The binder covers an exposed β-strand on the gamma subunit of a bacterial 2-oxoacid:ferredoxin oxidoreductase, along with nearby loops and the largely hydrophobic face of an adjacent helix.

Target sequence: MLIKTIFAGFGGQGVLMMGYLLAVAGMQEGRNVTYLPSYGAEMRGGTANCTVAISDEEIASPIASEPEYVVVMNKPSLIRFQNQVQSGGMIFINTSLVDMRPIRGDIEVCEVPANELALELGNERATNMVMLGAFVKRTGLVSLEAVKAAVKEVFLAKNPAFLEMNERALMKGFSYLDNDRRGKDAG

Starting minibinder, 65 residues: EEEEDFFSAEAEFDKKTKKLTLGKANATDEEVKKVIKKLKKKMDKGGDNPFKVLKLFMDILEEFQ

Computed backbone of the complex, before any changes:
Amino acid sequence: MLIKTIFAGFGGQGVLMMGYLLAVAGMQEGRNVTYLPSYGAEMRGGTANCTVAISDEEIASPIASEPEYVVVMNKPSLIRFQNQVQSGGMIFINTSLVDMRPIRGDIEVCEVPANELALELGNERATNMVMLGAFVKRTGLVSLEAVKAAVKEVFLAKNPAFLEMNERALMKGFSYLDNDRRGKDAG
Amino acid sequence: EEEEDFFSAEAEFDKKTKKLTLGKANATDEEVKKVIKKLKKKMDKGGDNPFKVLKLFMDILEEFQ
Repeated sequence: MLIKTIFAGFGGQGVLMMGYLLAVAGMQEGRNVTYLPSYGAEMRGGTANCTVAISDEEIASPIASEPEYVVVMNKPSLIRFQNQVQSGGMIFINTSLVDMRPIRGDIEVCEVPANELALELGNERATNMVMLGAFVKRTGLVSLEAVKAAVKEVFLAKNPAFLEMNERALMKGFSYLDNDRRGKDAG
Repeated sequence: EEEEDFFSAEAEFDKKTKKLTLGKANATDEEVKKVIKKLKKKMDKGGDNPFKVLKLFMDILEEFQ
């Protein structure tokens, strides 16, 4: 089955890195992967987005379906992409920067206060890793181990001093959604 | 004004061949177009670890943020 995920936000929010890490994780699991990064017409101050397609099937010809998953890091991205989510799909919203909900009754909304959680670890720049961790937990699209390996590959090669912080941020988001049941009333 | 995306590109990993290739890629800037051509050549060689090639692809993209 082909699963498409869109990550979207401002250029400085690490959106392309989120997609890259997901793509690497899919490759590490031996799956077919497509990674499509894009910048809008305005290079700075505009939107950045990427589409990651992961498939266990050998045929990765034209992708006809809308994305099952959309991750939005800011309000303009929610507005732009909320209607592209497949019915029965899921949208992840960075509630630290997004104060509205999609006008959709046919999709699941997963709220993550990603900036606040990253700030609790002392590094707001790891906000994207927090959201990626929550995404991995909720979807199970790739294994946590594959994503952790991808994070290690990237940060060990670029700046190993920050590897631990980004691993902690990934786990912070993963643990935020660690409760397998979300219908908590009292408790 | 309705302009096309400043940059878009597609990298594809085939699980059977273990090859990473650069598919469709578009840019409005001529220097970015040159970089895309160089990246495509490296990906088409197919002798490198696909994770290294995808890392190079991402590093190049980051230069245009």

The binder's first strand pairs with the target backbone from Val33 to Gly40, while its second helix lies against target Leu16, Met17, Tyr20, Val24 and Met27. All structures and changes in binding described here come from computation, not measurement. Each design is made from the template, meaning the best design so far, and compared with it.

## Design 1: Phe6Leu, Leu20Lys, Leu61Val

For Phe6Leu, Leu20Lys and Leu61Val together, the predicted binding verdict is strongly unfavorable. In the template, binder Phe6 makes backbone hydrogen bonds with target Tyr39 and Gly40 and rests on Met43. Binder Leu61 meets target Pro37, and binder Leu20 only grazes target Met27.

The variant has no reliable modelled pose. Smaller hydrophobic side chains may loosen the interface, and a charge in the second strand may disturb the binder's fold, but these effects cannot be separated.

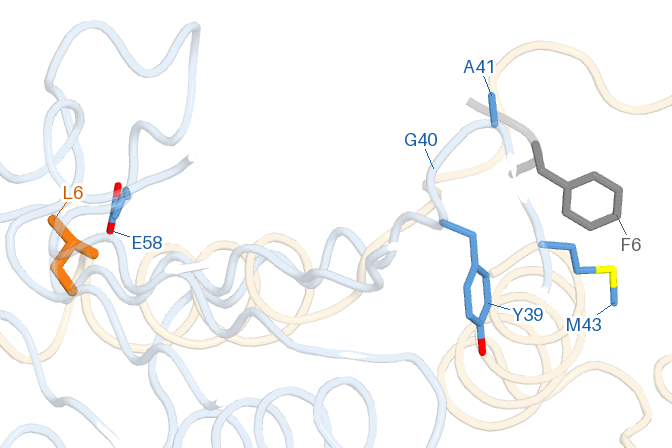
Phe6Leu overlaid on the template's pose near target Tyr39, Gly40 and Met43, with the old side chain gray, the new one orange and target residues blue. Only one of the repeated predictions is pictured each time, with dashes for its possible hydrogen bonds; the discussion ignores those that don't recur across predictions.

## Design 2: Lys15Ile

Under Lys15Ile, predicted affinity for the target falls sharply. Binder Lys15, in the loop after the first strand, lies against target Gly30, Arg31 and Asn32. Its backbone hydrogen-bonds to target Asn32, and its side chain to the backbone of target Asp56.

With isoleucine, the binder cannot be placed with confidence. A branched hydrocarbon has neither lysine's reach nor its hydrogen-bond donor, which probably makes it a poor fit for this polar patch.

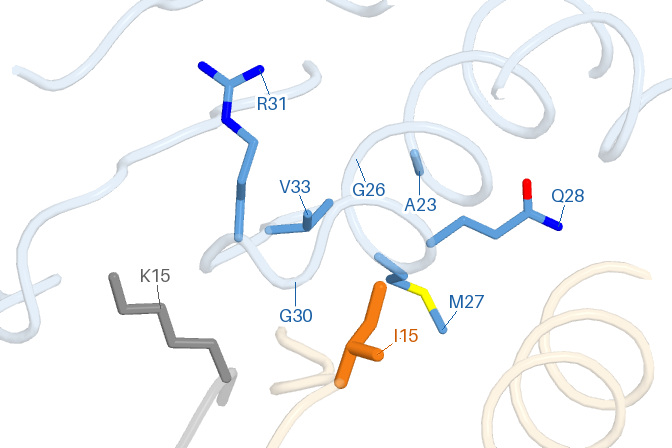
Lys15Ile overlaid on the template's pose, with target Met27, Gly30 and Arg31.

## Design 3: Lys16Asn

Lys16Asn versus the template: equivalent in predicted binding. Binder Lys16, in the same loop, forms a salt bridge with target Glu58, whereas asparagine finds no lasting partner. The bridge appears to add little, as is common for charge pairs exposed to water. The template keeps lysine.

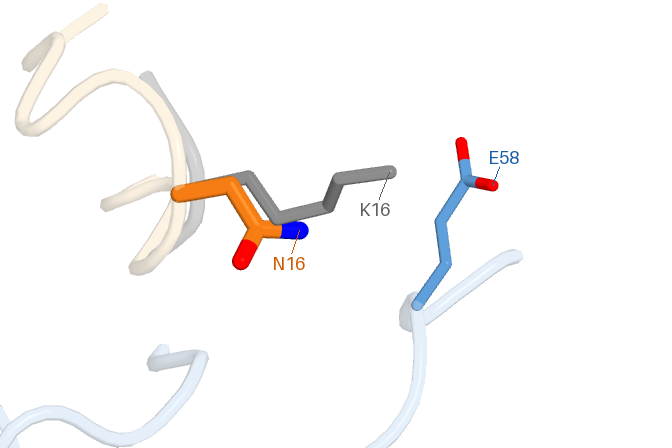
Lys16Asn beside target Glu58.

## Design 4: Ala11Leu

Computationally, the binder carrying Ala11Leu binds better than the template, and the edit is carried forward. Both residues make the same backbone pairing from the first strand to target Tyr35. Elsewhere, binder Phe13 loses contact with target Arg31, and binder Phe57 with target Tyr35.

The contacts do not explain the gain. Leucine might fill space within the binder and steady the pairing strand.

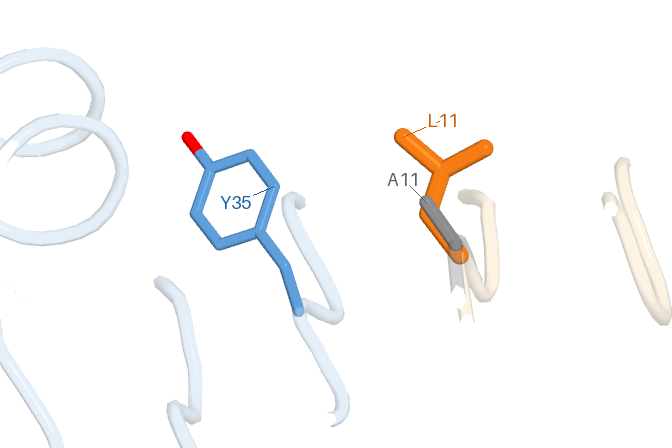
Ala11Leu beside target Tyr35.

## Design 5: Lys15Arg

Set against the template, the Lys15Arg variant is predicted to bind about equally well. Arginine preserves lysine's contacts and adds a hydrogen bond to the backbone of target Gly30 and a salt bridge with target Asp56.

Taken with Lys15Ile, this suggests that the site suits a long, positively charged donor and that lysine already meets the need. The edit is not kept.

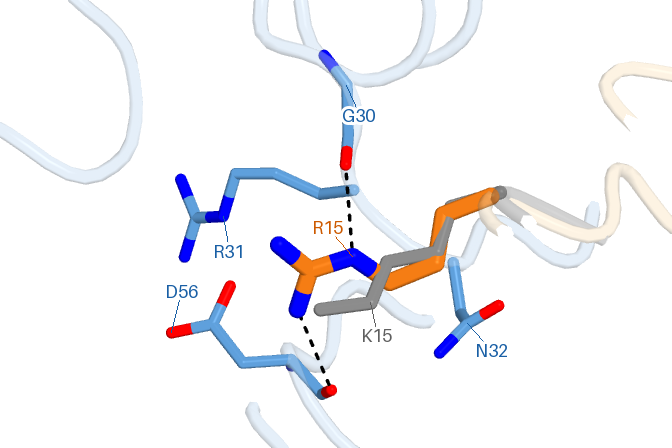
Lys15Arg with target Gly30, Arg31, Asn32 and Asp56.

## Design 6: Phe13Ile, Leu54Ser, Met58Lys

Looking at Phe13Ile, Leu54Ser and Met58Lys, the computed binding verdict is heavily unfavorable. In the template, binder Phe13 pairs with the backbone of target Val33 and leans on Met27. From the second helix, binder Leu54 covers target Tyr20 and Met27, while binder Met58 contacts target Leu16, Tyr20 and Tyr35.

No dependable pose emerges. Placing a hydroxyl and a charge in this hydrophobic patch is a plausible cause, although no single edit can be blamed.

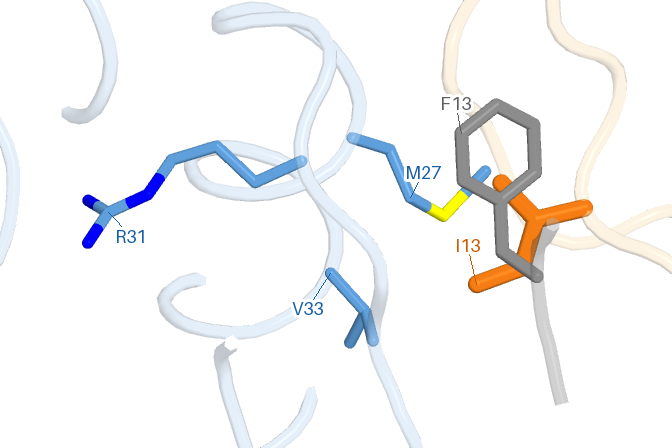
Phe13Ile overlaid on the template's pose, with target Met27, Arg31 and Val33.

## Design 7: Asp5Asn, Ser8Tyr, Phe51Asn

Under Asp5Asn, Ser8Tyr and Phe51Asn, expected affinity goes down. Binder position 5 trades a hydrogen bond to target Ser38 for a backbone bond with Ala41. Binder Ser8 sits against target Ser38, but tyrosine only brushes that residue and Pro37. In the second helix, binder Phe51 covers target Val24, Met27 and Gln28, whereas asparagine hydrogen-bonds to target Glu153 instead.

Binder Phe6 and Gln65 also lose hydrogen bonds to target Tyr39. Reduced hydrophobic cover and looser strand pairing could both contribute.

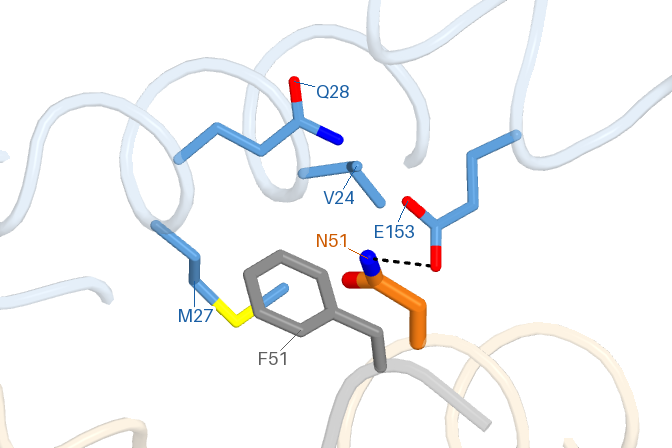
Phe51Asn with target Val24, Met27, Gln28 and Glu153.

## Design 8: Leu54Trp

Leu54Trp versus the template: weaker predicted binding. Tryptophan retains leucine's contacts with target Tyr20 and Met27 and also reaches Ala23 and Tyr35. Nearby, binder Phe51 gains contact with target Glu153, and binder Lys55 a hydrogen bond to target Tyr20.

However, binder Phe6 and Phe7 no longer rest on target Tyr39. The bulky, rigid ring may shift the binder, enlarging the local contact at the strand's expense.

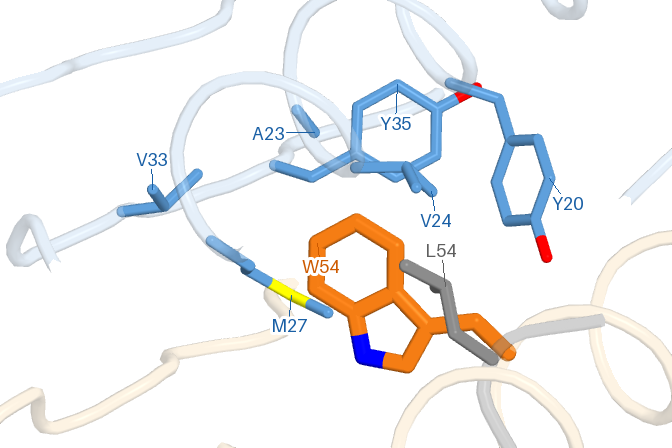
Leu54Trp among target Tyr20, Ala23, Met27 and Tyr35.

## Design 9: Ser8Val

In the computed comparison, the binder carrying Ser8Val binds less well than the template. Serine lies against target Ser38, while valine contacts target Leu36 instead. Binder Phe7 and Ala9 lose their backbone bonds with target Tyr39 and Pro37, and binder Asp5 loses its bond to target Ser38.

Valine generally suits β-strands, but here a larger side chain seems to pull the paired strands out of alignment.

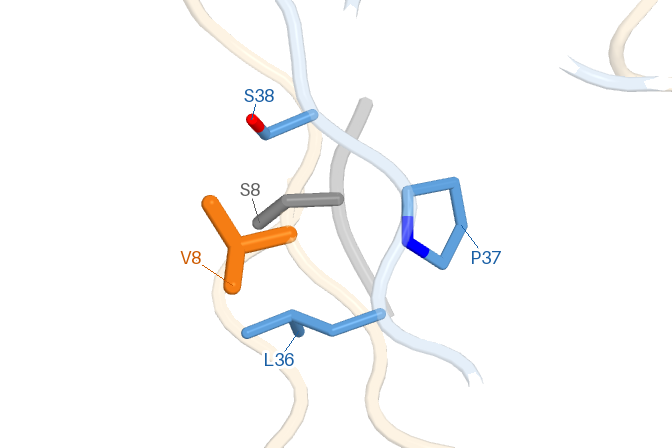
Ser8Val with target Leu36, Pro37 and Ser38.

## Design 10: Phe7Glu

The Phe7Glu variant is weighed against the template, and its predicted binding is worse. Glutamate keeps the backbone bond with target Tyr39 but loses the packing that phenylalanine provides there. Binder Phe6 also lets go of target Tyr39, and binder Asp5 of target Ser38.

New contacts from the second helix to target Leu16, Tyr20 and Tyr35 do not compensate. The ring probably helps hold this end of the strand in place.

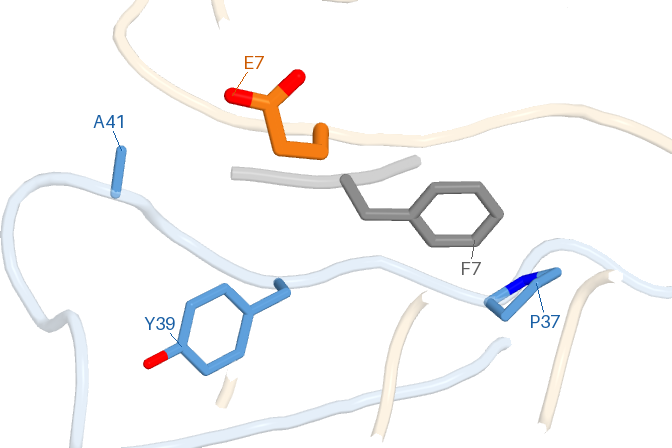
Phe7Glu with target Pro37, Tyr39 and Ala41.

## Design 11: Phe7Tyr, Glu10Asp, Phe13Leu

For Phe7Tyr, Glu10Asp and Phe13Leu, the predicted binding verdict is strongly unfavorable. All lie in the pairing strand, where binder Phe7 meets target Tyr39, binder Glu10 lies across target Thr34 and Leu36, and binder Phe13 contacts target Met27.

The variant's placement is too uncertain for contacts to explain the loss. Each edit is chemically modest, yet an added hydroxyl, a shorter acid and a lost ring are poorly tolerated in combination.

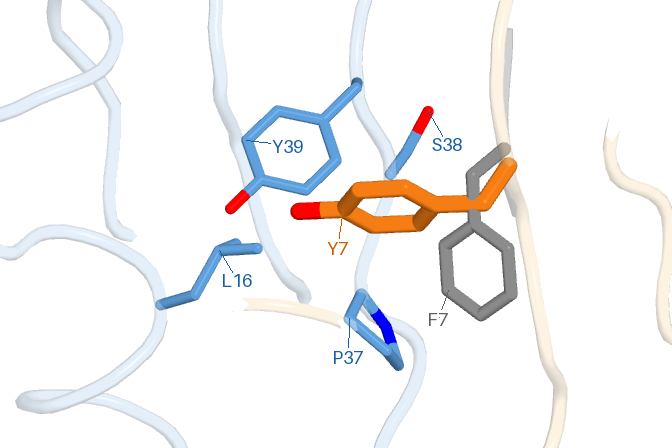
Phe7Tyr overlaid on the template's pose, with target Leu16, Pro37, Ser38 and Tyr39.

## Design 12: Pro50Lys, Glu62Ser, Phe64Ala

With Pro50Lys, Glu62Ser and Phe64Ala, modelled affinity drops. These second-helix edits remove a glancing contact between binder Pro50 and target Met27, and the salt bridge between binder Glu62 and target Lys158. Binder Phe64 rests on target Met43, whereas alanine contacts target Tyr39.

Binder Asp5 and Phe6 again lose their hold on target Ser38 and Tyr39. The missing charge pair, ring or proline could each matter.

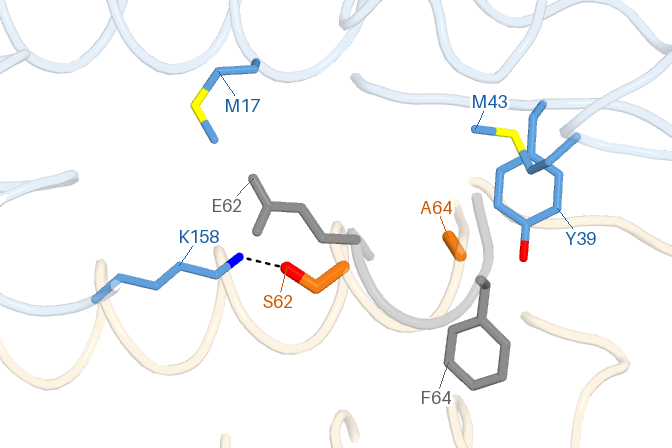
Glu62Ser and Phe64Ala with target Met17, Tyr39, Met43 and Lys158.

## Design 13: Gln65Met

Gln65Met versus the template: about the same in computed binding. The binder's terminal glutamine lies against target Tyr39 and hydrogen-bonds to it. Methionine keeps only the packing, and binder Phe7 slips off the same tyrosine. A hydrogen bond at a chain end may be worth little. Glutamine stays.

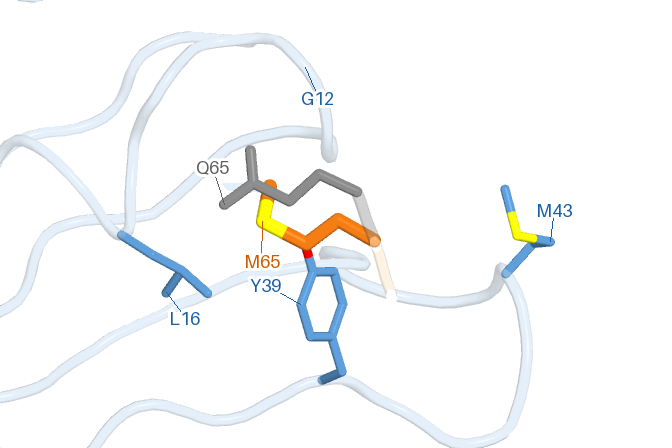
Gln65Met with target Leu16, Tyr39 and Met43.

## Design 14: Phe6Glu, Phe13Tyr, Asp14Asn

Computationally, the binder carrying Phe6Glu, Phe13Tyr and Asp14Asn binds more favorably, and these first-strand edits join Ala11Leu in the template. Binder Glu6 still touches target Tyr39, though in this model it lacks phenylalanine's backbone bonds and its contact with target Met43. Binder Tyr13 preserves the contacts with target Met27 and Val33. Binder Asn14 skims target Asn32, as aspartate does, and now also Glu58.

The contacts offer no clear reason for the gain. Removing a negative charge near target Glu58 may help, but that edit is not tested alone.

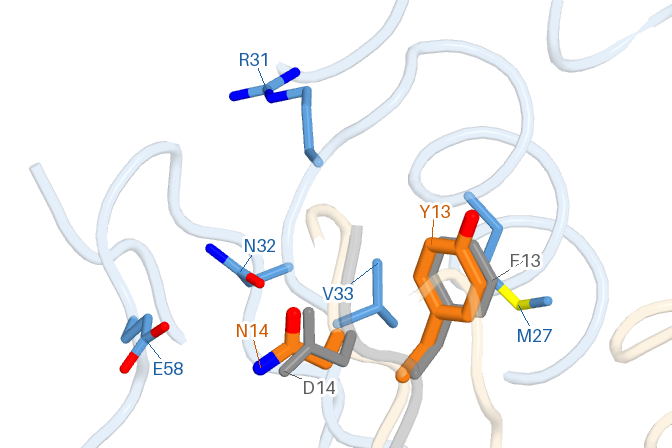
Phe13Tyr and Asp14Asn with target Met27, Asn32, Val33 and Glu58.

## Design 15: Leu54Val

Compared with the updated template, the Leu54Val variant is predicted to bind worse. Valine stays against target Tyr20 and adds a backbone hydrogen bond to it, but no longer reaches target Met27. Binder Phe51 picks up target Glu153, while binder Phe7 loses a backbone bond to target Ser38.

Valine is probably too short to span the patch, and its β-branching is less suited to a helix.

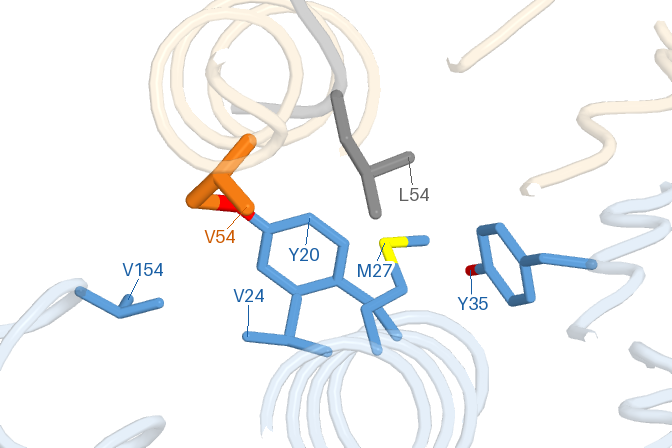
Leu54Val with target Tyr20, Val24, Met27 and Tyr35.

## Design 16: Leu54Met

Under Leu54Met, predicted affinity goes up, and the edit is kept. Methionine retains target Tyr20 and Met27 and extends to Val24 and Tyr35. Binder Lys55 gains a backbone hydrogen bond to target Tyr20.

That bond also appears with tryptophan, so side-chain shape is the likelier explanation. A flexible, unbranched chain can reach farther than valine or leucine without the disturbance to the strand seen with tryptophan.

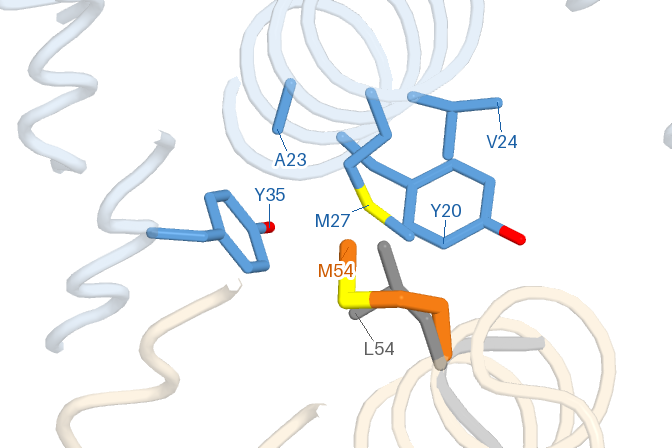
Leu54Met among target Tyr20, Val24, Met27 and Tyr35.

## What the target wants

Design 16 is the best overall, carrying Phe6Glu, Ala11Leu, Phe13Tyr, Asp14Asn and Leu54Met. It has a confidently modelled interface and is predicted to bind far better than the starting design.

Final sequence: EEEEDEFSAELEYNKKTKKLTLGKANATDEEVKKVIKKLKKKMDKGGDNPFKVMKLFMDILEEFQ

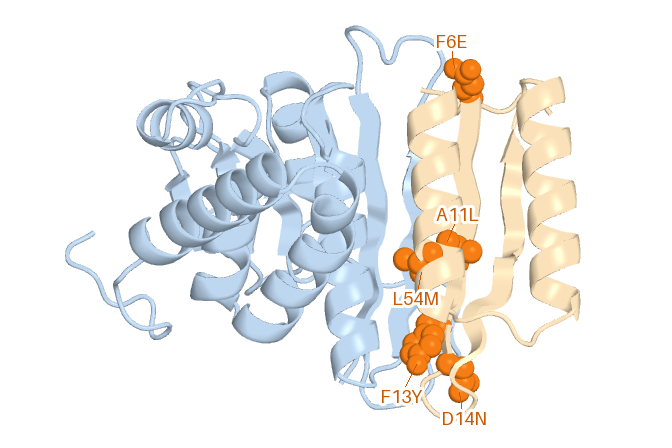
The final complex, with the target pale blue, the binder pale orange and side chains that differ from the start as orange spheres.

The predictions favor a binder strand whose backbone pairs with target Tyr39, Pro37, Tyr35 and Val33, through binder positions 6, 7, 9, 11 and 13. Along it they prefer phenylalanine at 7, a small serine at 8 and leucine over alanine at 11. Either phenylalanine or tyrosine serves at 13, while glutamate at 6, tyrosine at 13 and asparagine at 14 are supported as an improvement only together. Binder position 15 suits lysine or arginine reaching toward target Asp56, whereas positions 16 and 65 tolerate the edits tried.

Against the target helix, the predictions favor hydrophobic side chains of matching shape, most clearly methionine at binder position 54. The best design also retains binder Phe51, Phe57, Met58 and Leu61, and the salt bridge from binder Glu62 to target Lys158, though none is tested alone. The predictions argue against polar residues on this face, valine or tryptophan at binder position 54, isoleucine at 15, and edits that gain local contacts while loosening the strand around target Ser38 and Tyr39.